User: The target is a retropepsin-like aspartic protease from Flavobacteriaceae, possibly just one domain of it.

Target sequence: MTKIKAFTLKVPHRINVLKTKCGVSDAVPLGGGSANPLVLKEYEAIWDTGATGTVITAKVAKELGLKPTGVVTSHHAGGSHRVNTYLVNIYLPNKINVVGVKVVEAILSGNTEMLIGMDIISLGDFAFTNFKGTSCFTFRIPSTKQIDYVQEDKIRVAKKNPVKSSYQRRGKGKGKGKGR

Starting binder sequence: DEDSAVRVNFDFNDFMKEIYKDMLKEMLKELKKYIKKGLKNSKKFKQLVKQFINFLKQFRKFMLKQ

Backbone model:
Amino acid sequence: MTKIKAFTLKVPHRINVLKTKCGVSDAVPLGGGSANPLVLKEYEAIWDTGATGTVITAKVAKELGLKPTGVVTSHHAGGSHRVNTYLVNIYLPNKINVVGVKVVEAILSGNTEMLIGMDIISLGDFAFTNFKGTSCFTFRIPSTKQIDYVQEDKIRVAKKNPVKSSYQRRGKGKGKGKGR
Amino acid sequence: DEDSAVRVNFDFNDFMKEIYKDMLKEMLKELKKYIKKGLKNSKKFKQLVKQFINFLKQFRKFMLKQ
């Protein structure tokens, strides 16, 4: 079983963009790739549940010296394009290292360097909460828990109205009621 | 590797240092495997040595910027 690793980022105010820094390197096996040197760089990543896959800009790919590992069709509001893919390792806080991630080249707004998408988010437990105006972002691999607020509410309501306890007690009372 | 949980802030420099060290450790481990097999004259071993030296230079540059 894989060891559980988690990180938490708390800020004392509300945020609306989930960002972490991460390390990124080419995933090509040691000694098996081109003559290009292995490059490791730090990038700021936006965590984006709306992205089906993890993406980098062409600038990031160039800085890392990446060679395309394939081409895929990228869909966007103006149509679709064939874009390069690359194979990278992504190093998250607390040595949460995701090896061999297929990343897609994209054009990103502003100075955004990369997005972490559902391909990574779905590997673990991802939560963002804003209790009392404090934003708390946390991620854990592997997944160890489901959070279901509907189920939590059912349990809370059942504790206030212990119908099951009443049935158990009524079952004992049934025995008495039959005894004439 | 053991279960762990950390609280992070935006001081990323120690995190990156650990990544560099781990990658250097893995490269050295691979180099030692080739030496143990008697393959130190192979093309792959020479490529690994070149990658190791270049990555060590990269780590040195990272540490000098800190």

Advisor: Nothing here is measured in a lab; the structures and the effect of each mutation are all computed predictions.

User: Does Q51R hurt the binder's predicted binding?

Advisor: No, it is predicted to help. Q51, in the binder's second helix, makes a hydrogen bond to the backbone of target G31. Arginine instead bonds to the backbone at P29, S34 and N36 of the same target loop and rests against S34. Its length and multiple donors probably let it tie the loop down, though some nearby nonpolar contacts are lost. This becomes the working design.

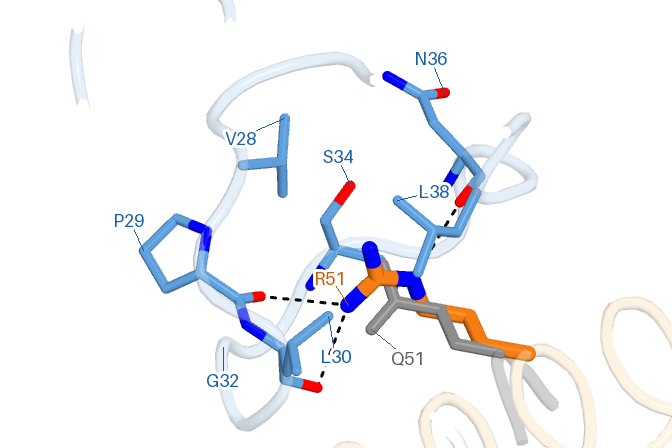
Q51R near target P29, S34 and N36, with the old side chain in gray, the new one in orange and target residues in blue. Dashes in these pictures mark polar contacts in a single prediction; the text goes by what most predictions agree on, which may be fewer bonds.

User: Which direction does predicted binding move with R7Y and I19E together?

Advisor: Sharply downward. In the binder's strand, R7 lies close to the like charge of target K10; tyrosine removes that pairing and touches target P93 and N94. In the first helix, I19 nestles against target L40 and Y91; glutamate keeps Y91 and forms a salt bridge with target K95, but loses L40. A charge on this nonpolar patch may be costly, but the two effects cannot be separated. Neither mutation is kept.

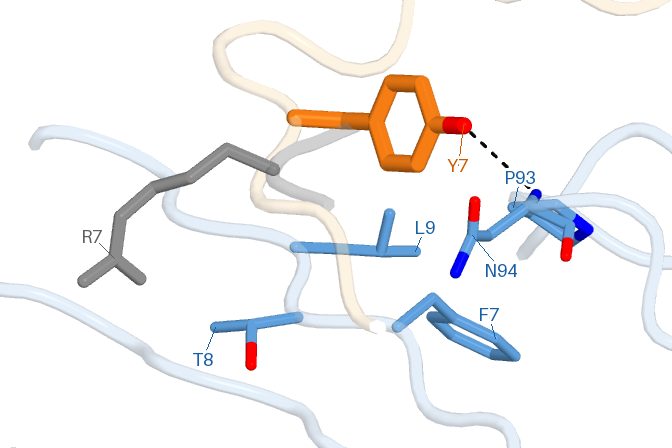
R7Y beside target T8, P93 and N94.

User: If we introduce E26D, should we expect the binder to improve?

Advisor: No, expect no meaningful change. This first-helix residue leans on target L30 with either side chain, and nearby contacts reshuffle a little. The acid's exact length seems unimportant, and the working design keeps E26.

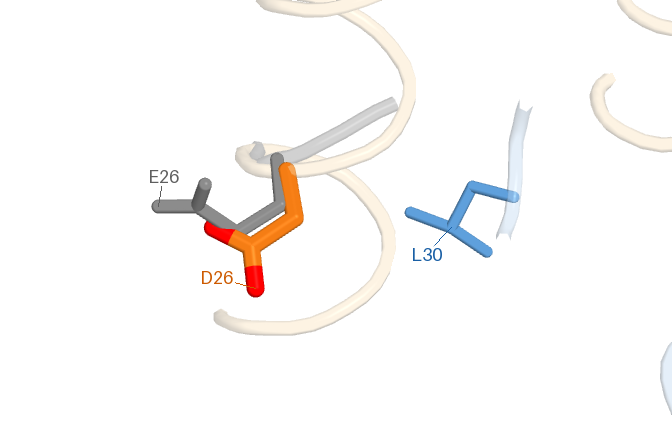
E26D next to target L30.

User: Is Q58S likely to hurt the interaction with the target?

Advisor: Yes, it likely hurts it. From the second helix, Q58 hydrogen-bonds to the backbone of target L38 and L40 and lies against V39. Serine makes no lasting contact, presumably because it is too short to span the gap. Q58 stays.

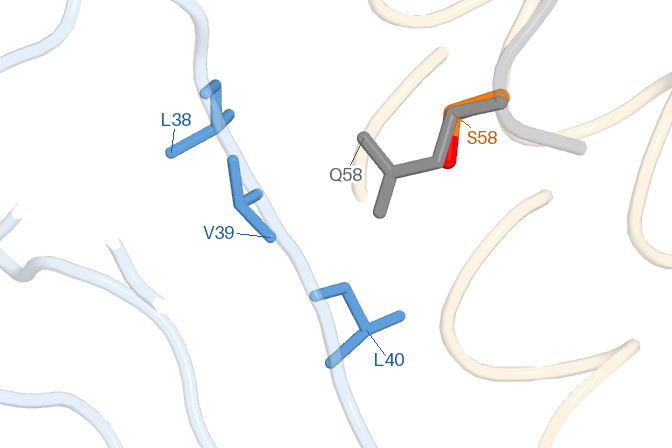
Q58S opposite target L38, V39 and L40.

User: Real talk, is M23W bad news for predicted binding?

Advisor: Yes, predicted binding suffers badly. M23, in the first helix, fits among target L30, L38 and L40. Tryptophan keeps those neighbours and adds target S25 and Y91, so lost contacts at this position do not explain the drop. A rigid double ring may fit less comfortably than flexible methionine. M23 is retained.

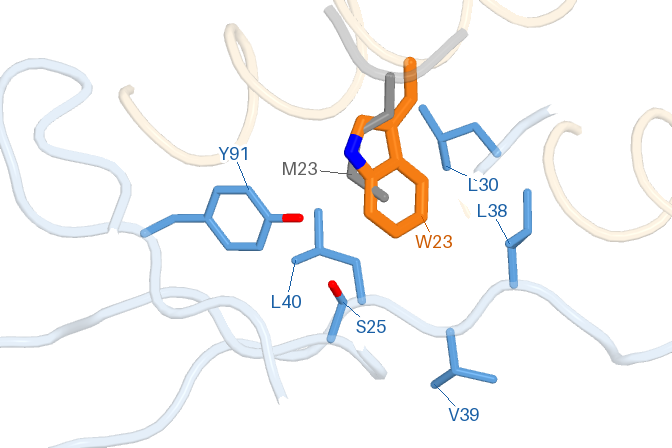
M23W among target S25, L30, L38, L40 and Y91.

User: Does R51L compromise predicted recognition of the target?

Advisor: Yes, severely. Arginine's hydrogen bonds to the backbone of target P29, S34 and N36 vanish, and leucine only grazes the loop. Both glutamine and arginine can donate hydrogen bonds here and leucine's side chain cannot, suggesting that this spot needs a polar partner. The working design keeps R51.

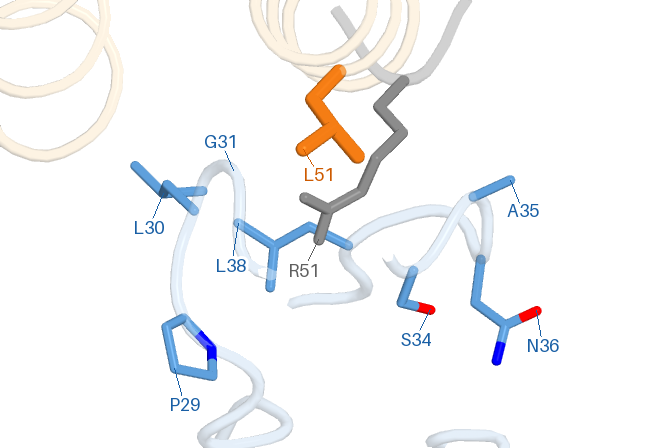
R51L beside the target loop containing P29, S34 and N36.

User: Do E18S and I19F together hurt predicted binding?

Advisor: Yes, they are predicted to hurt it greatly. Both sit in the first helix, where E18 only brushes target K95 and I19 contacts target L40 and Y91. The variant cannot be placed reliably, so its contacts are unknown. Phenylalanine may crowd the space isoleucine fills, but a contribution from serine, which is less favorable in helices, cannot be excluded. Both are dropped.

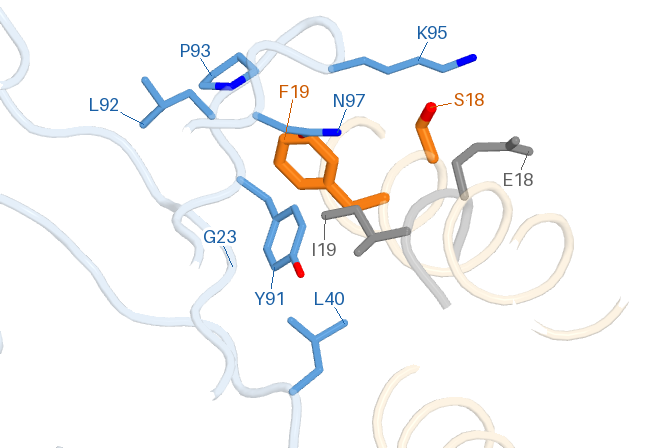
I19F and E18S near target L40, Y91 and K95.

User: Which way does predicted binding go with M16Y?

Advisor: Steeply down. M16 extends from the first helix to target G23, L40, K41 and E42. With tyrosine, the binder's position becomes uncertain. Perhaps a stiff ring with a hydroxyl cannot follow a surface that methionine bends to fit. M16 remains.

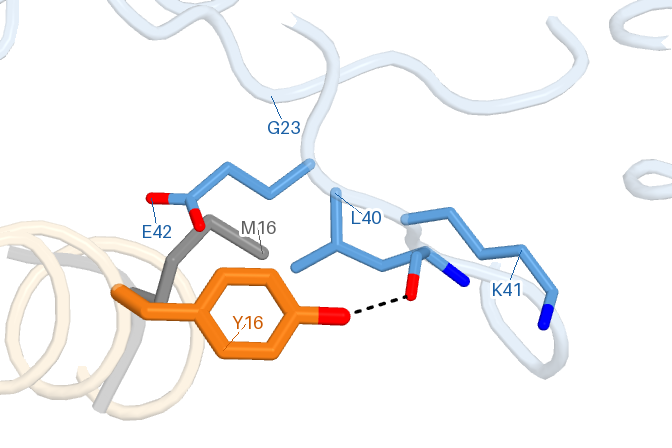
M16Y near target G23, L40, K41 and E42.

User: Should we expect an improvement from E2D?

Advisor: No, expect much the same binding. In the binder's N-terminal loop, E2 skims target K3 and I4, while aspartate settles against K3. The charge is preserved and the position is peripheral, which may be why it matters little. The mutation is not adopted.

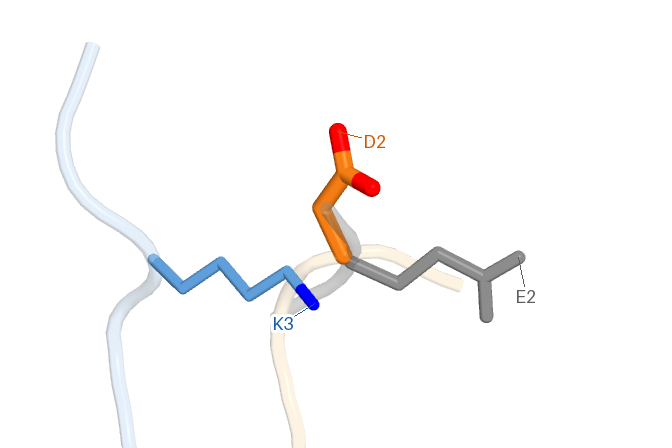
E2D beside target K3.

User: Is D3F likely to weaken the interaction?

Advisor: No, it probably stays the same. D3, in that same binder loop, touches target I4 and hydrogen-bonds to its backbone. Phenylalanine keeps the touch but loses the bond. Meanwhile, binder E2 gains backbone hydrogen bonds with target T2 and I4, which may compensate. The working design keeps D3.

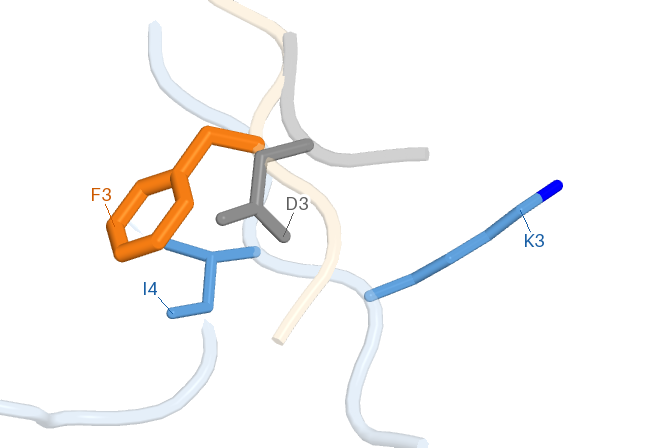
D3F beside target K3 and I4.

User: Is Q58D bad news for predicted binding?

Advisor: Yes, very bad news: the prediction no longer settles on a trustworthy arrangement. Glutamine's amide can both donate and accept hydrogen bonds along the backbone of target L38 and L40. Aspartate is shorter and normally only accepts. Like serine, it probably lacks the reach, and its charge near backbone oxygens could explain why it fares worse still. Q58 stays.

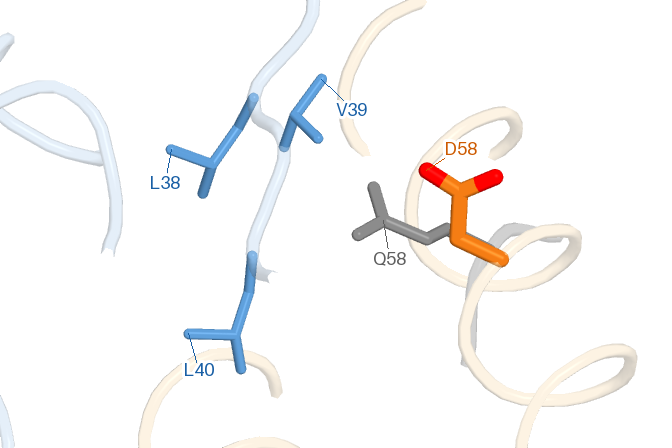
Q58D near target L38, V39 and L40.

User: Do Y20N and R51H together compromise predicted recognition?

Advisor: Yes, heavily. Y20, in the first helix, covers target L40 and hydrogen-bonds to its backbone, while R51 holds the target loop from the second helix. The variant has no dependable placement. Asparagine offers less nonpolar surface and histidine less reach, so either or both could be responsible. Neither is carried forward.

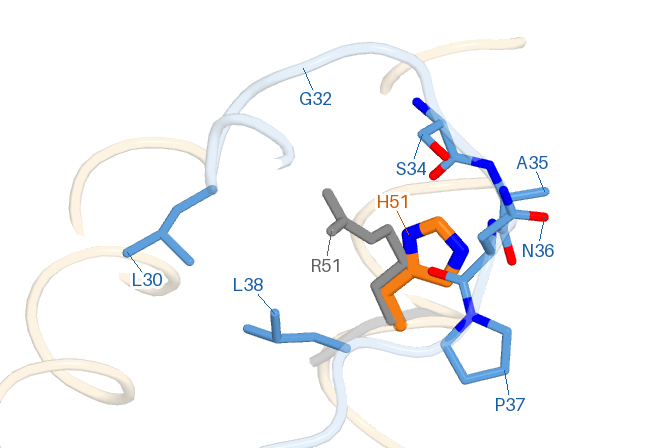
R51H, with the variant laid onto the earlier design's pose, near target S34, N36 and L38.

User: Do Y20F and Q47N together hurt predicted binding?

Advisor: No, they are predicted to help. Phenylalanine gives up the hydrogen bond to target L40 but keeps a ring against it. In the second helix, Q47 hardly engages the target loop, whereas the shorter asparagine bonds to the backbone of G33 and sits against S34 and A35. Binder R51 also gains contact with target A35 and N36. A better-held loop is a plausible reason, though neither mutation is tested alone. Both join the working design.

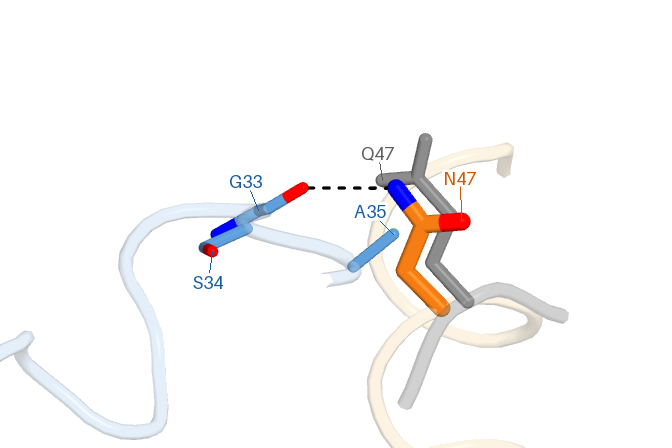
Q47N beside target G33, S34 and A35.

User: Which direction does predicted binding take with D3Y and A5Q?

Advisor: Far downward. D3 hydrogen-bonds to target I4, and A5, in the binder's strand, lightly brushes target A6 and N94. Where the variant sits is unclear, so its contacts offer no explanation. The earlier tolerance of phenylalanine at position 3 casts some suspicion on A5Q, but tyrosine is a different residue and the background has changed. Both are discarded.

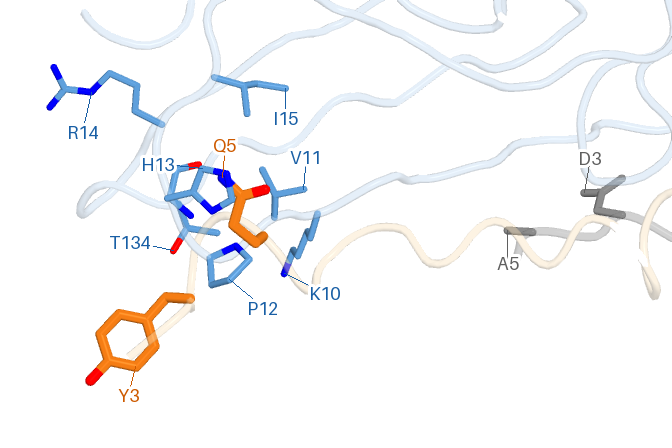
D3Y and A5Q, with the variant laid onto the earlier design's pose, shown with target K10 through I15 and T134.

User: If we introduce F15N, should we expect the binder to improve?

Advisor: Yes, improvement is expected. F15, in the first helix, presses against target C22, Y91, L92 and P93, while asparagine only just reaches target P93 and N94. Binder M16 and R51 also lose some contact, so the contacts do not explain the gain. Removing the ring might relieve crowding, but that is speculation. N15 enters the working design.

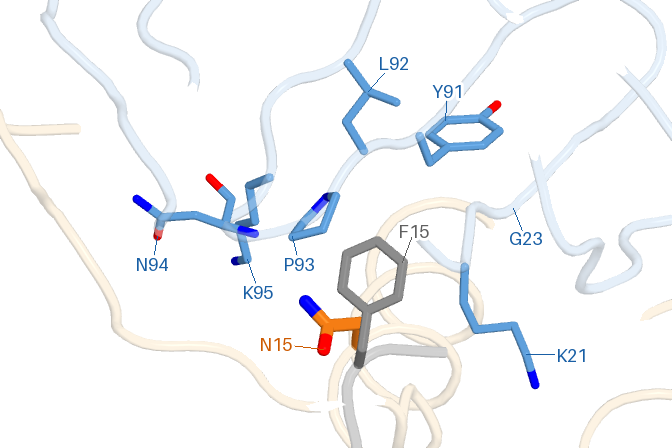
F15N near target Y91, L92, P93 and N94.

User: Which design is best overall?

Advisor: The one combining F15N, Y20F, Q47N and Q51R. It is predicted to bind far better than the starting binder, with a confidently modelled interface.

Final binder sequence: DEDSAVRVNFDFNDNMKEIFKDMLKEMLKELKKYIKKGLKNSKKFKNLVKRFINFLKQFRKFMLKQ

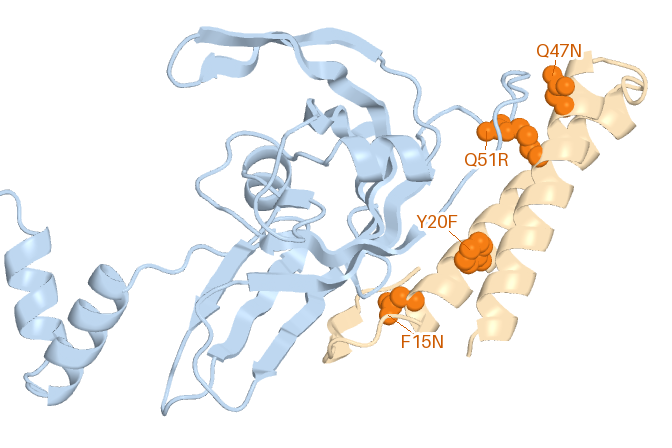
The whole final complex, with the target in pale blue, the binder in pale orange and side chains that differ from the start as orange spheres.

User: What does this target want from a binder?

Advisor: The predictions favor a nonpolar center flanked by hydrogen bonds to the target's backbone. On one side, binder S4, V6 and V8 pair with the target strand from I4 to T8, with F10 and F12 adding nonpolar contact and D22 forming a salt bridge to target K95. None of those binder positions is varied, so their importance is inferred from structure alone.

In the center, binder M16, I19, F20, M23, M27 and F55 cover the area around target L30, L38, L40 and Y91. Flexible methionine is favored at 16 and 23, over tyrosine and tryptophan respectively. Isoleucine at 19 and a ring at 20 look like the safer choices, though that evidence comes only from paired mutations. At 15, small polar asparagine is preferred to phenylalanine.

Along the target loop from P29 to L40, the predictions favor polar side chains long enough to meet its backbone: arginine at 51, glutamine at 58 and possibly asparagine at 47. In the final design, these bond to target N36, to L38 and L40, and to G33, respectively. Binder positions 2, 3 and 26 tolerate the single swaps tried. Avoid leucine at 51, short side chains at 58 and bulky rings at 16 or 23, even where they add contact.